User: The target is SdhE, an FAD assembly factor from Oceanospirillaceae, possibly just one domain of it.

Target sequence: MYSETDIKRLGWHCRRGMLELDVLLAPFLDQRFRSLPYEDQQRFEKLIECEDQDIFAWVMRNSEPEDPELQRIVNVILDDGQV

Starting nanobody: QVQLQESGGGLVQAGGSLRLSCAASERTSSIAAVGWFRQGPGKEREFAAAISLRRGTTYYADSVKGRFTISRDNDKNTVYLQMNSLKPDDTAVYYCAASKVALEVLFTFESIYAYWGQGTQVTVSS

Predicted starting complex, target first:
């Protein structure tokens, strides 16, 4: 269960210094994270612990993560952003 | 693999119009968005316009809004930039670019575009 303190902590991690990721991830956390199933919330936390270049390559469809958990949350983010 | 080819550039008087075309060299279902960027003399390349091939939504830089219209043909292999009421400040090399994703919040970022054309020169004389 993610508390508001937990979400605030995740917000600090979404501030990465790569503007494309900041513009993508921060609004997702603010607007969509609370409505995600708990398992997808855990997947998002795992995603933001990855390196910026990997996250960016995955969301741009330039590569695919090996971890199915990361594959899942990348698809969740892209479905939300492409509709 | 995907190659983009711009056409339609040239010399035009201020107040005039040009239509640029961006054609993909081969069919690909992975293209989800097309953008136009421009680089004027001595300037950094800047965003001009973009279109989502998923939703058909369009985006424009403030400097071209109301004068430029981005559109696509029915087969979606060609994207057009209609440029009206041209000004000398519109003089630039115009590049088309394509992205595999239609993340509309990121359309102004060059880094989301995987494929780029060679550019076409537009010169607007006073």
């Amino acid at each position: 269960m993610y508390s508001e303190t937990d979400i605030k902590r995740l917000g600090w991690h979404c501030r990465r210094g790569m503007l494309e990721l900041d513009v993508l991830l921060a609004p997702f956390l603010d607007q969509r994270f609370r409505s995600l199933p708990y398992e997808d919330q855990q997947r998002f936390e795992k995603l933001i612990e990855c390196e910026d270049q990997d996250i960016f390559a995955w969301v741009m469809r330039n590569s695919e993560p090996e971890d199915p958990e990361l594959q899942r949350i990348v698809n969740v983010i892209l479905d939300d952003g492409q509709v | 693999q995907v190659q983009l080819q711009e056409s339609g550039g040239g010399l035009v008087q201020a107040g005039g119009s040009l239509r640029l075309s961006c054609a993909a060299s081969e069919r690909t279902s992975s293209i989800a968005a097309v953008g136009w960027f421009r680089q004027g003399p001595g300037k950094e390349r800047e965003f001009a316009a973009a279109i989502s091939l998923r939703r058909g939504t369009t985006y424009y830089a403030d400097s071209v809004k109301g004068r430029f219209t981005i559109s696509r043909d029915n087969d979606k292999n060609t994207v057009y930039l209609q440029m009206n009421s041209l000004k000398p400040d519109d003089t630039a090399v115009y590049y088309c670019a394509a992205s595999k994703v239609a993340l509309e919040v990121l359309f102004t970022f060059e880094s989301i575009y995987a494929y780029w054309g060679q550019g076409t020169q537009v010169t607007v004389s006073s």

Where does the nanobody sit?

Model: It covers the target's helical residues L19, E20, V23, L24, F56 and M60, the loop at R61 and N62, and the tail from L78 to V83. CDR3 makes most of the contact, with help from CDR2. Numbering is sequential along each chain, not an antibody scheme. All structures and binding effects here are predicted, not measured.

User: What does S111->Q in the binder's CDR3 do?

Model: Computed binding drops sharply. Serine hydrogen-bonds to the target's E20 and rests against F56. Glutamine keeps the bond but loses F56, suggesting that this spot suits a short polar side chain.

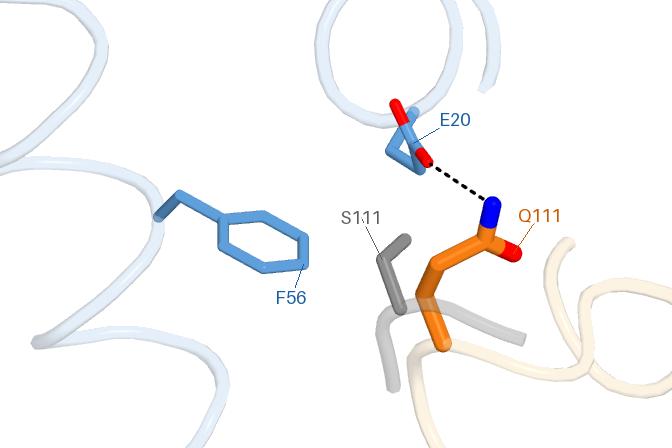
S111->Q beside target E20 and F56, with the old side chain gray, the new one orange and target residues blue. Only one of the repeated predictions is pictured each time, with dashes for its possible hydrogen bonds; the discussion ignores those that don't recur across predictions.

User: What about R55->Y in CDR2, with A102->S and F109->K in CDR3?

Model: The calculation strongly disfavors them. R55 originally touches target V83, A102 grazes G81 and Q82, and F109 lies against L19, E20 and V23. The variant has no reliable pose. Lysine may suit that largely greasy patch poorly, but the mutations cannot be separated.

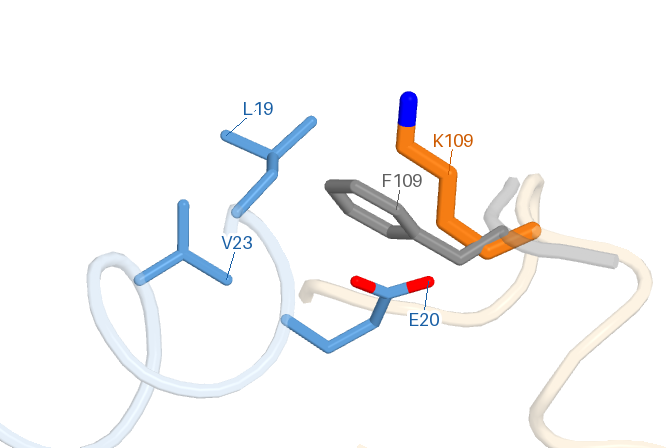
F109->K with target L19, E20 and V23.

User: And F109->Q alone?

Model: It is a poorer predicted binder. Glutamine retains only target L19, and the binder's L103 loses target L24. A polar amide probably cannot replace the ring's broad nonpolar face.

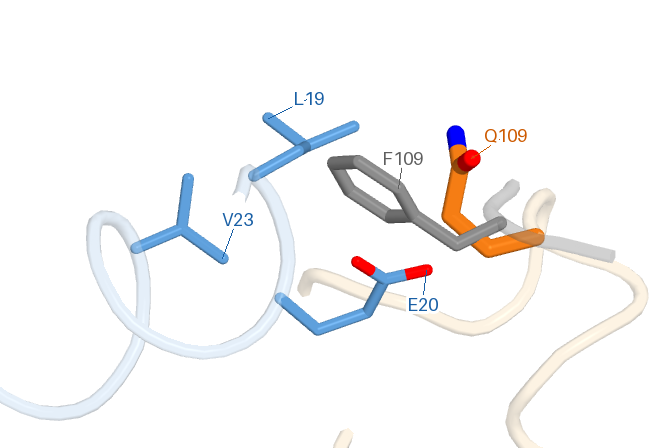
F109->Q with target L19, E20 and V23.

User: How does F109->L compare with the running best?

Model: Computed binding goes down. Leucine reaches target L19 and E20 but misses V23, so the ring's size and shape seem to matter as well as its greasiness.

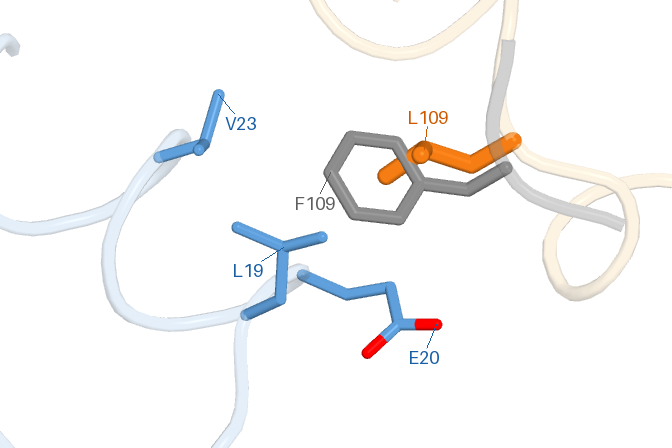
F109->L with target L19, E20 and V23.

User: What happens with R55->K, A102->G and I112->V?

Model: They are expected to reduce affinity. K55 and G102 lose touch with the target's tail, while V112 still meets M60. Elsewhere, the binder's V101, L103 and L106 lose target R61, L24 and V23, respectively. Together, the smaller side chains may loosen the fit.

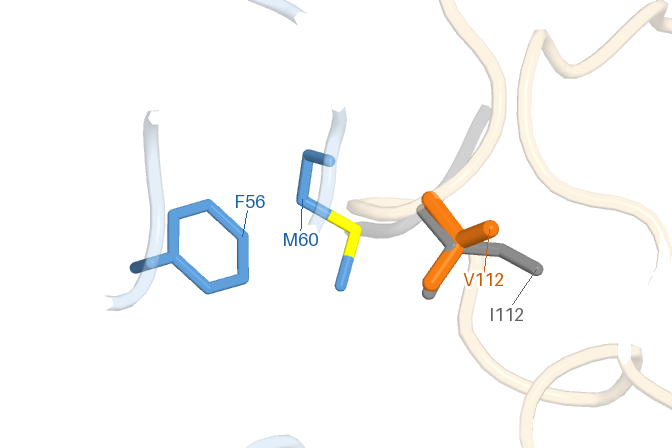
I112->V with target F56 and M60.

User: And V101->Y, V105->R and S111->N, all in CDR3?

Model: This is a much poorer predicted binder. V101 normally lies against target M60 and R61, V105 against V23, and S111 against E20 and F56. Each replacement is larger, so crowding is plausible, but there is no dependable pose to confirm it.

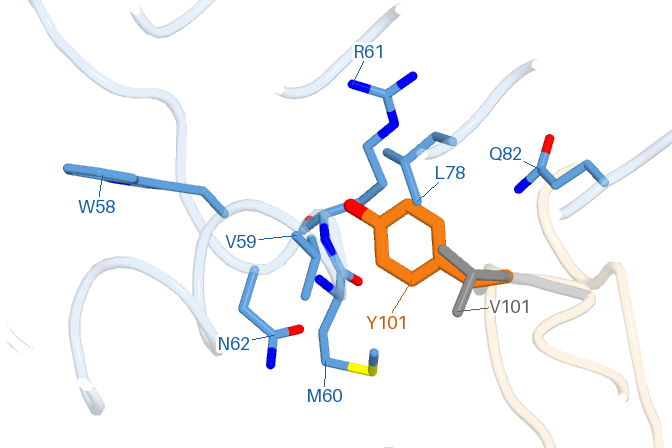
V101->Y laid onto the earlier design's pose, near target M60, R61 and N62.

User: How about R55->N, L106->R and S111->Y?

Model: Computed binding falls steeply, with no trustworthy pose. The mutations replace R55 at target V83, L106 at E20 and V23, and S111 at E20 and F56. Arginine could in principle pair with E20, but it sacrifices a nonpolar partner for V23, and tyrosine may be too bulky.

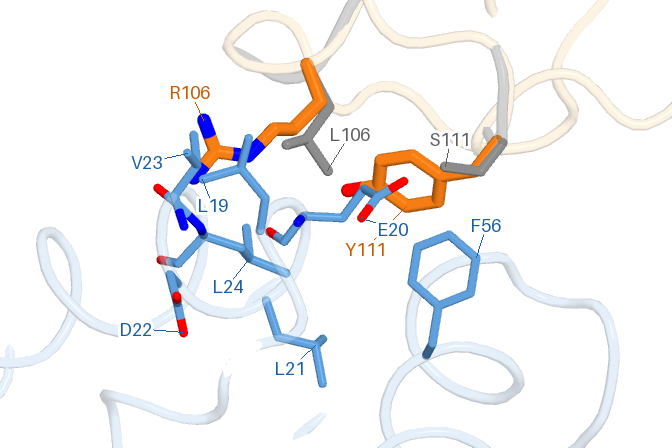
S111->Y and L106->R laid onto the earlier design's pose, near target E20, V23 and F56.

User: What does L103->F in CDR3 do?

Model: The calculation favors it, and it becomes the running best. Leucine touches target L24, L78 and G81. Phenylalanine keeps L24 and L78 and trades G81 for M60 and V83, apparently bridging more of the hydrophobic surface between the helices and the tail.

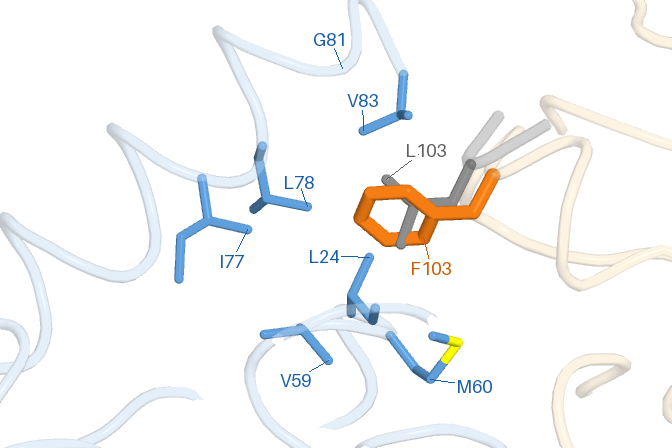
L103->F with target L24, M60, L78, G81 and V83.

User: What about F103->L, E110->A and A114->V in CDR3?

Model: They are expected to reduce affinity greatly. Leucine holds target L24 and L78 but gives up M60 and V83. Position 110 has no stable contact either way, and 114 still only brushes N62, so the contacts may not explain the whole drop.

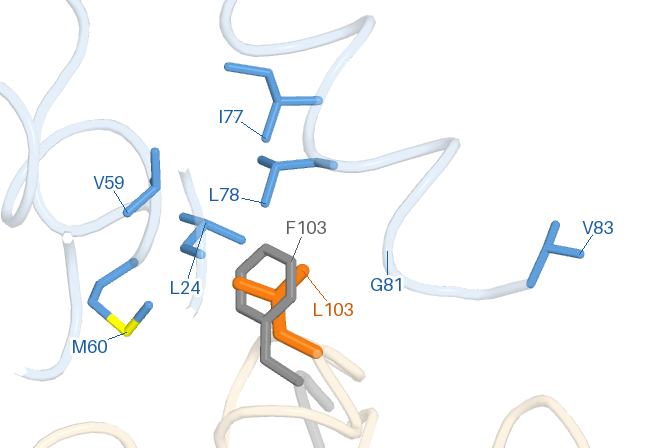
F103->L with target L24, M60, L78 and V83.

User: And R54->G in CDR2, with V101->I and I112->D?

Model: These are heavily disfavored by the calculation, and the pose is uncertain. In the running best, R54 hydrogen-bonds to the backbone of target V83, V101 meets M60 and R61, and I112 covers F56 and M60. Putting aspartate's charge on that hydrophobic surface is one plausible cause.

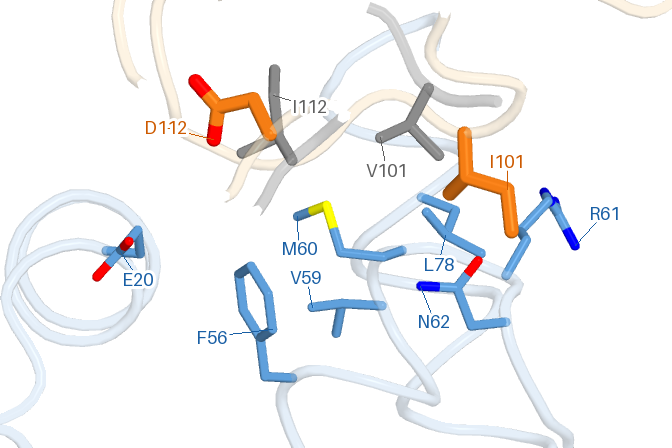
V101->I and I112->D laid onto the earlier design's pose, near target F56, M60 and R61.

User: What comes of R54->K and F103->L, with F107->W in CDR3?

Model: This is a better predicted binder, and the new running best carries all three. K54 loses arginine's hold on target V83, and L103 now meets L78, G81 and Q82. W107 reaches V83, whereas F107 has no lasting contact. In CDR2, S52 and T57 also close on V83, with S52 hydrogen-bonding to its backbone. A better enclosed tail may explain the gain, though no mutation can be credited alone.

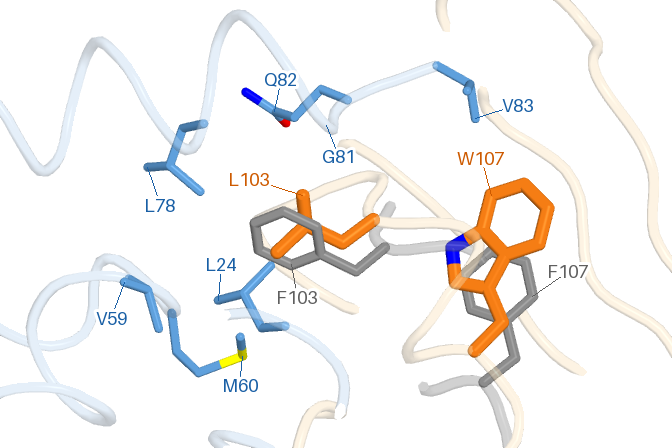
F103->L and F107->W with target L78, G81, Q82 and V83.

User: How do A32->T in CDR1, T57->I and L103->I fare?

Model: Computed binding declines. T32 loses alanine's faint touch on target Q82, I57 stays on V83, and I103 trades Q82 for L24. The binder's A102 also loses its backbone hydrogen bond to Q82, hinting at a looser grip on the tail.

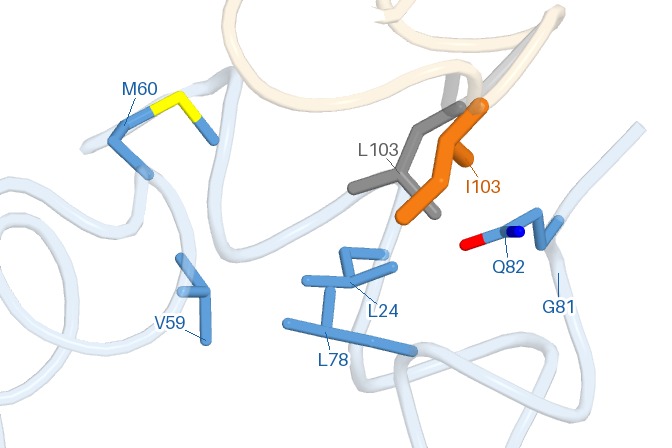
L103->I with target L24, L78, G81 and Q82.

User: And K100->G, L103->F and E104->P in CDR3?

Model: They make a far poorer predicted binder. K100 lies along target R61 and hydrogen-bonds to its backbone and to N62, whereas glycine merely grazes R61. F103 swaps Q82 for L24, and P104 stays on V83. Losing the lysine's bonds is a likely contributor, though proline may also strain the loop.

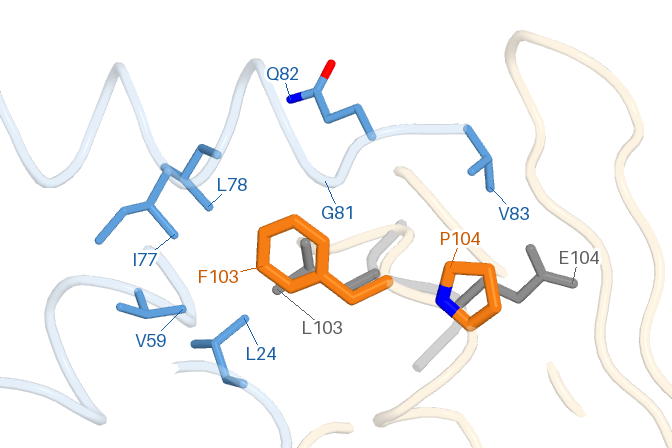
L103->F and E104->P with target L24, L78, Q82 and V83.

User: What about S52->K, F109->D and I112->L?

Model: The calculation disfavors them by a wide margin and finds no convincing pose. They replace S52 at target V83, F109 at L19, E20 and V23, and I112 at F56 and M60. Aspartate might be repelled by E20, and lysine might crowd the tail.

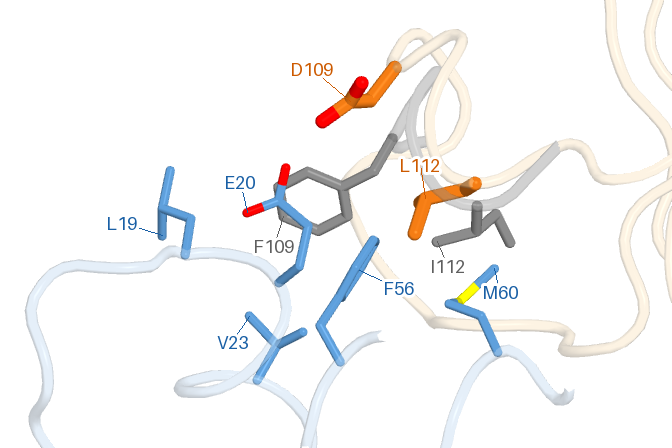
I112->L and F109->D with target L19, E20, V23, F56 and M60.

User: What do A102->G, E104->P and W107->F do?

Model: Computed binding goes down a long way. A102 touches target V83 and makes backbone hydrogen bonds to it and Q82, while glycine only skims Q82. Positions 104 and 107 lose V83, as do the unchanged S52 and T57. The contacts around the tail appear to depend on one another.

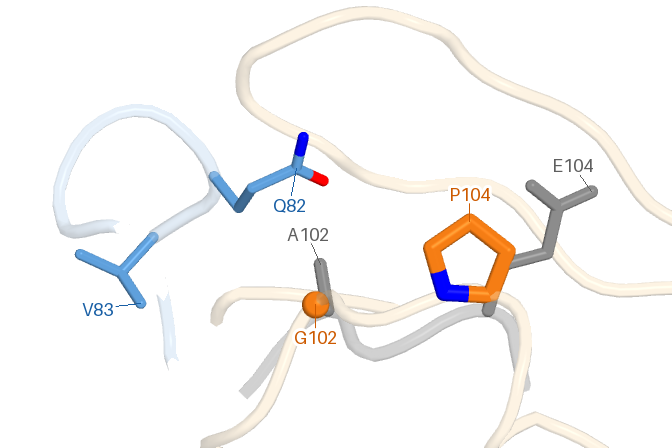
A102->G and E104->P with target Q82 and V83.

User: And F109->Q on the current running best?

Model: It is expected to reduce affinity severely. As in the earlier round, glutamine keeps target L19 but loses E20 and V23. S52 and T57 also release V83, suggesting that the ring helps position the whole nanobody.

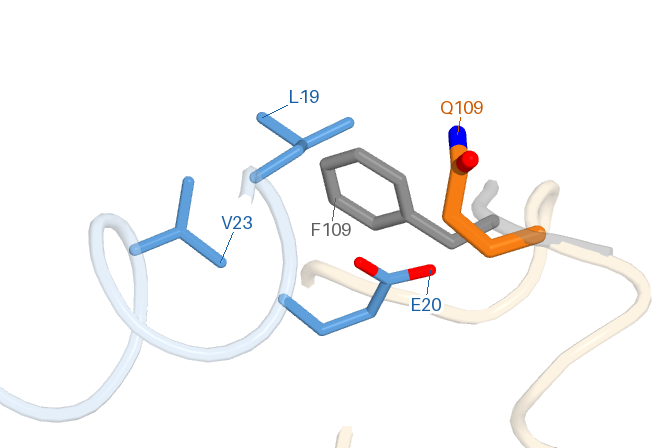
F109->Q beside target L19, E20 and V23.

User: Which design is best overall?

Model: The one from the R54->K, F103->L and F107->W round. It is a far better predicted binder than the start, with a confidently modelled interface. Since leucine returns at 103, only R54->K and F107->W distinguish it from the start.

Final sequence: QVQLQESGGGLVQAGGSLRLSCAASERTSSIAAVGWFRQGPGKEREFAAAISLKRGTTYYADSVKGRFTISRDNDKNTVYLQMNSLKPDDTAVYYCAASKVALEVLWTFESIYAYWGQGTQVTVSS

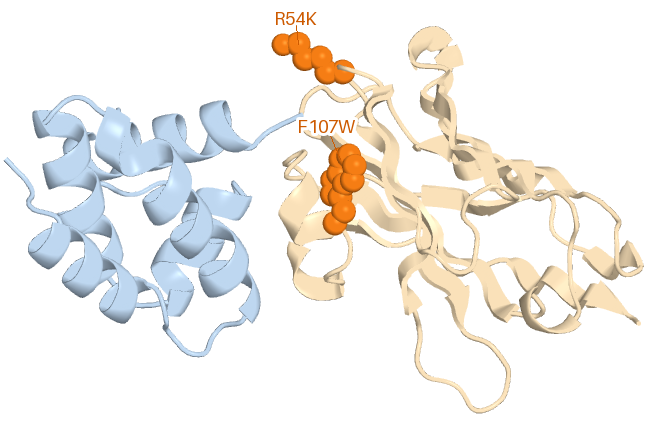
The final complex, with the target pale blue, the binder pale orange and side chains that differ from the start as orange spheres.

User: So what does this target want from a binder?

Model: The predictions favor hydrophobic cover on the helices: aromatic F109 over target L19, E20 and V23, with aliphatic V105 and L106 at V23, V101 at M60, and I112 at F56 and M60. Small, polar S111 bonds to target E20, and long K100 to R61 and N62.

At the tail, they favor surrounding target V83 with the binder's S52, R55, T57, A102, E104 and W107, alongside K54, while A102's backbone bonds to Q82 and V83. Position 103 suits a hydrophobe against target L78: phenylalanine in the starting context, leucine in the final design.

They argue against smaller or polar residues at 109 and a longer side chain at 111. Judging only from combined mutations, they also disfavor charges on the hydrophobic patches, glycine at 100 or 102, and proline at 104.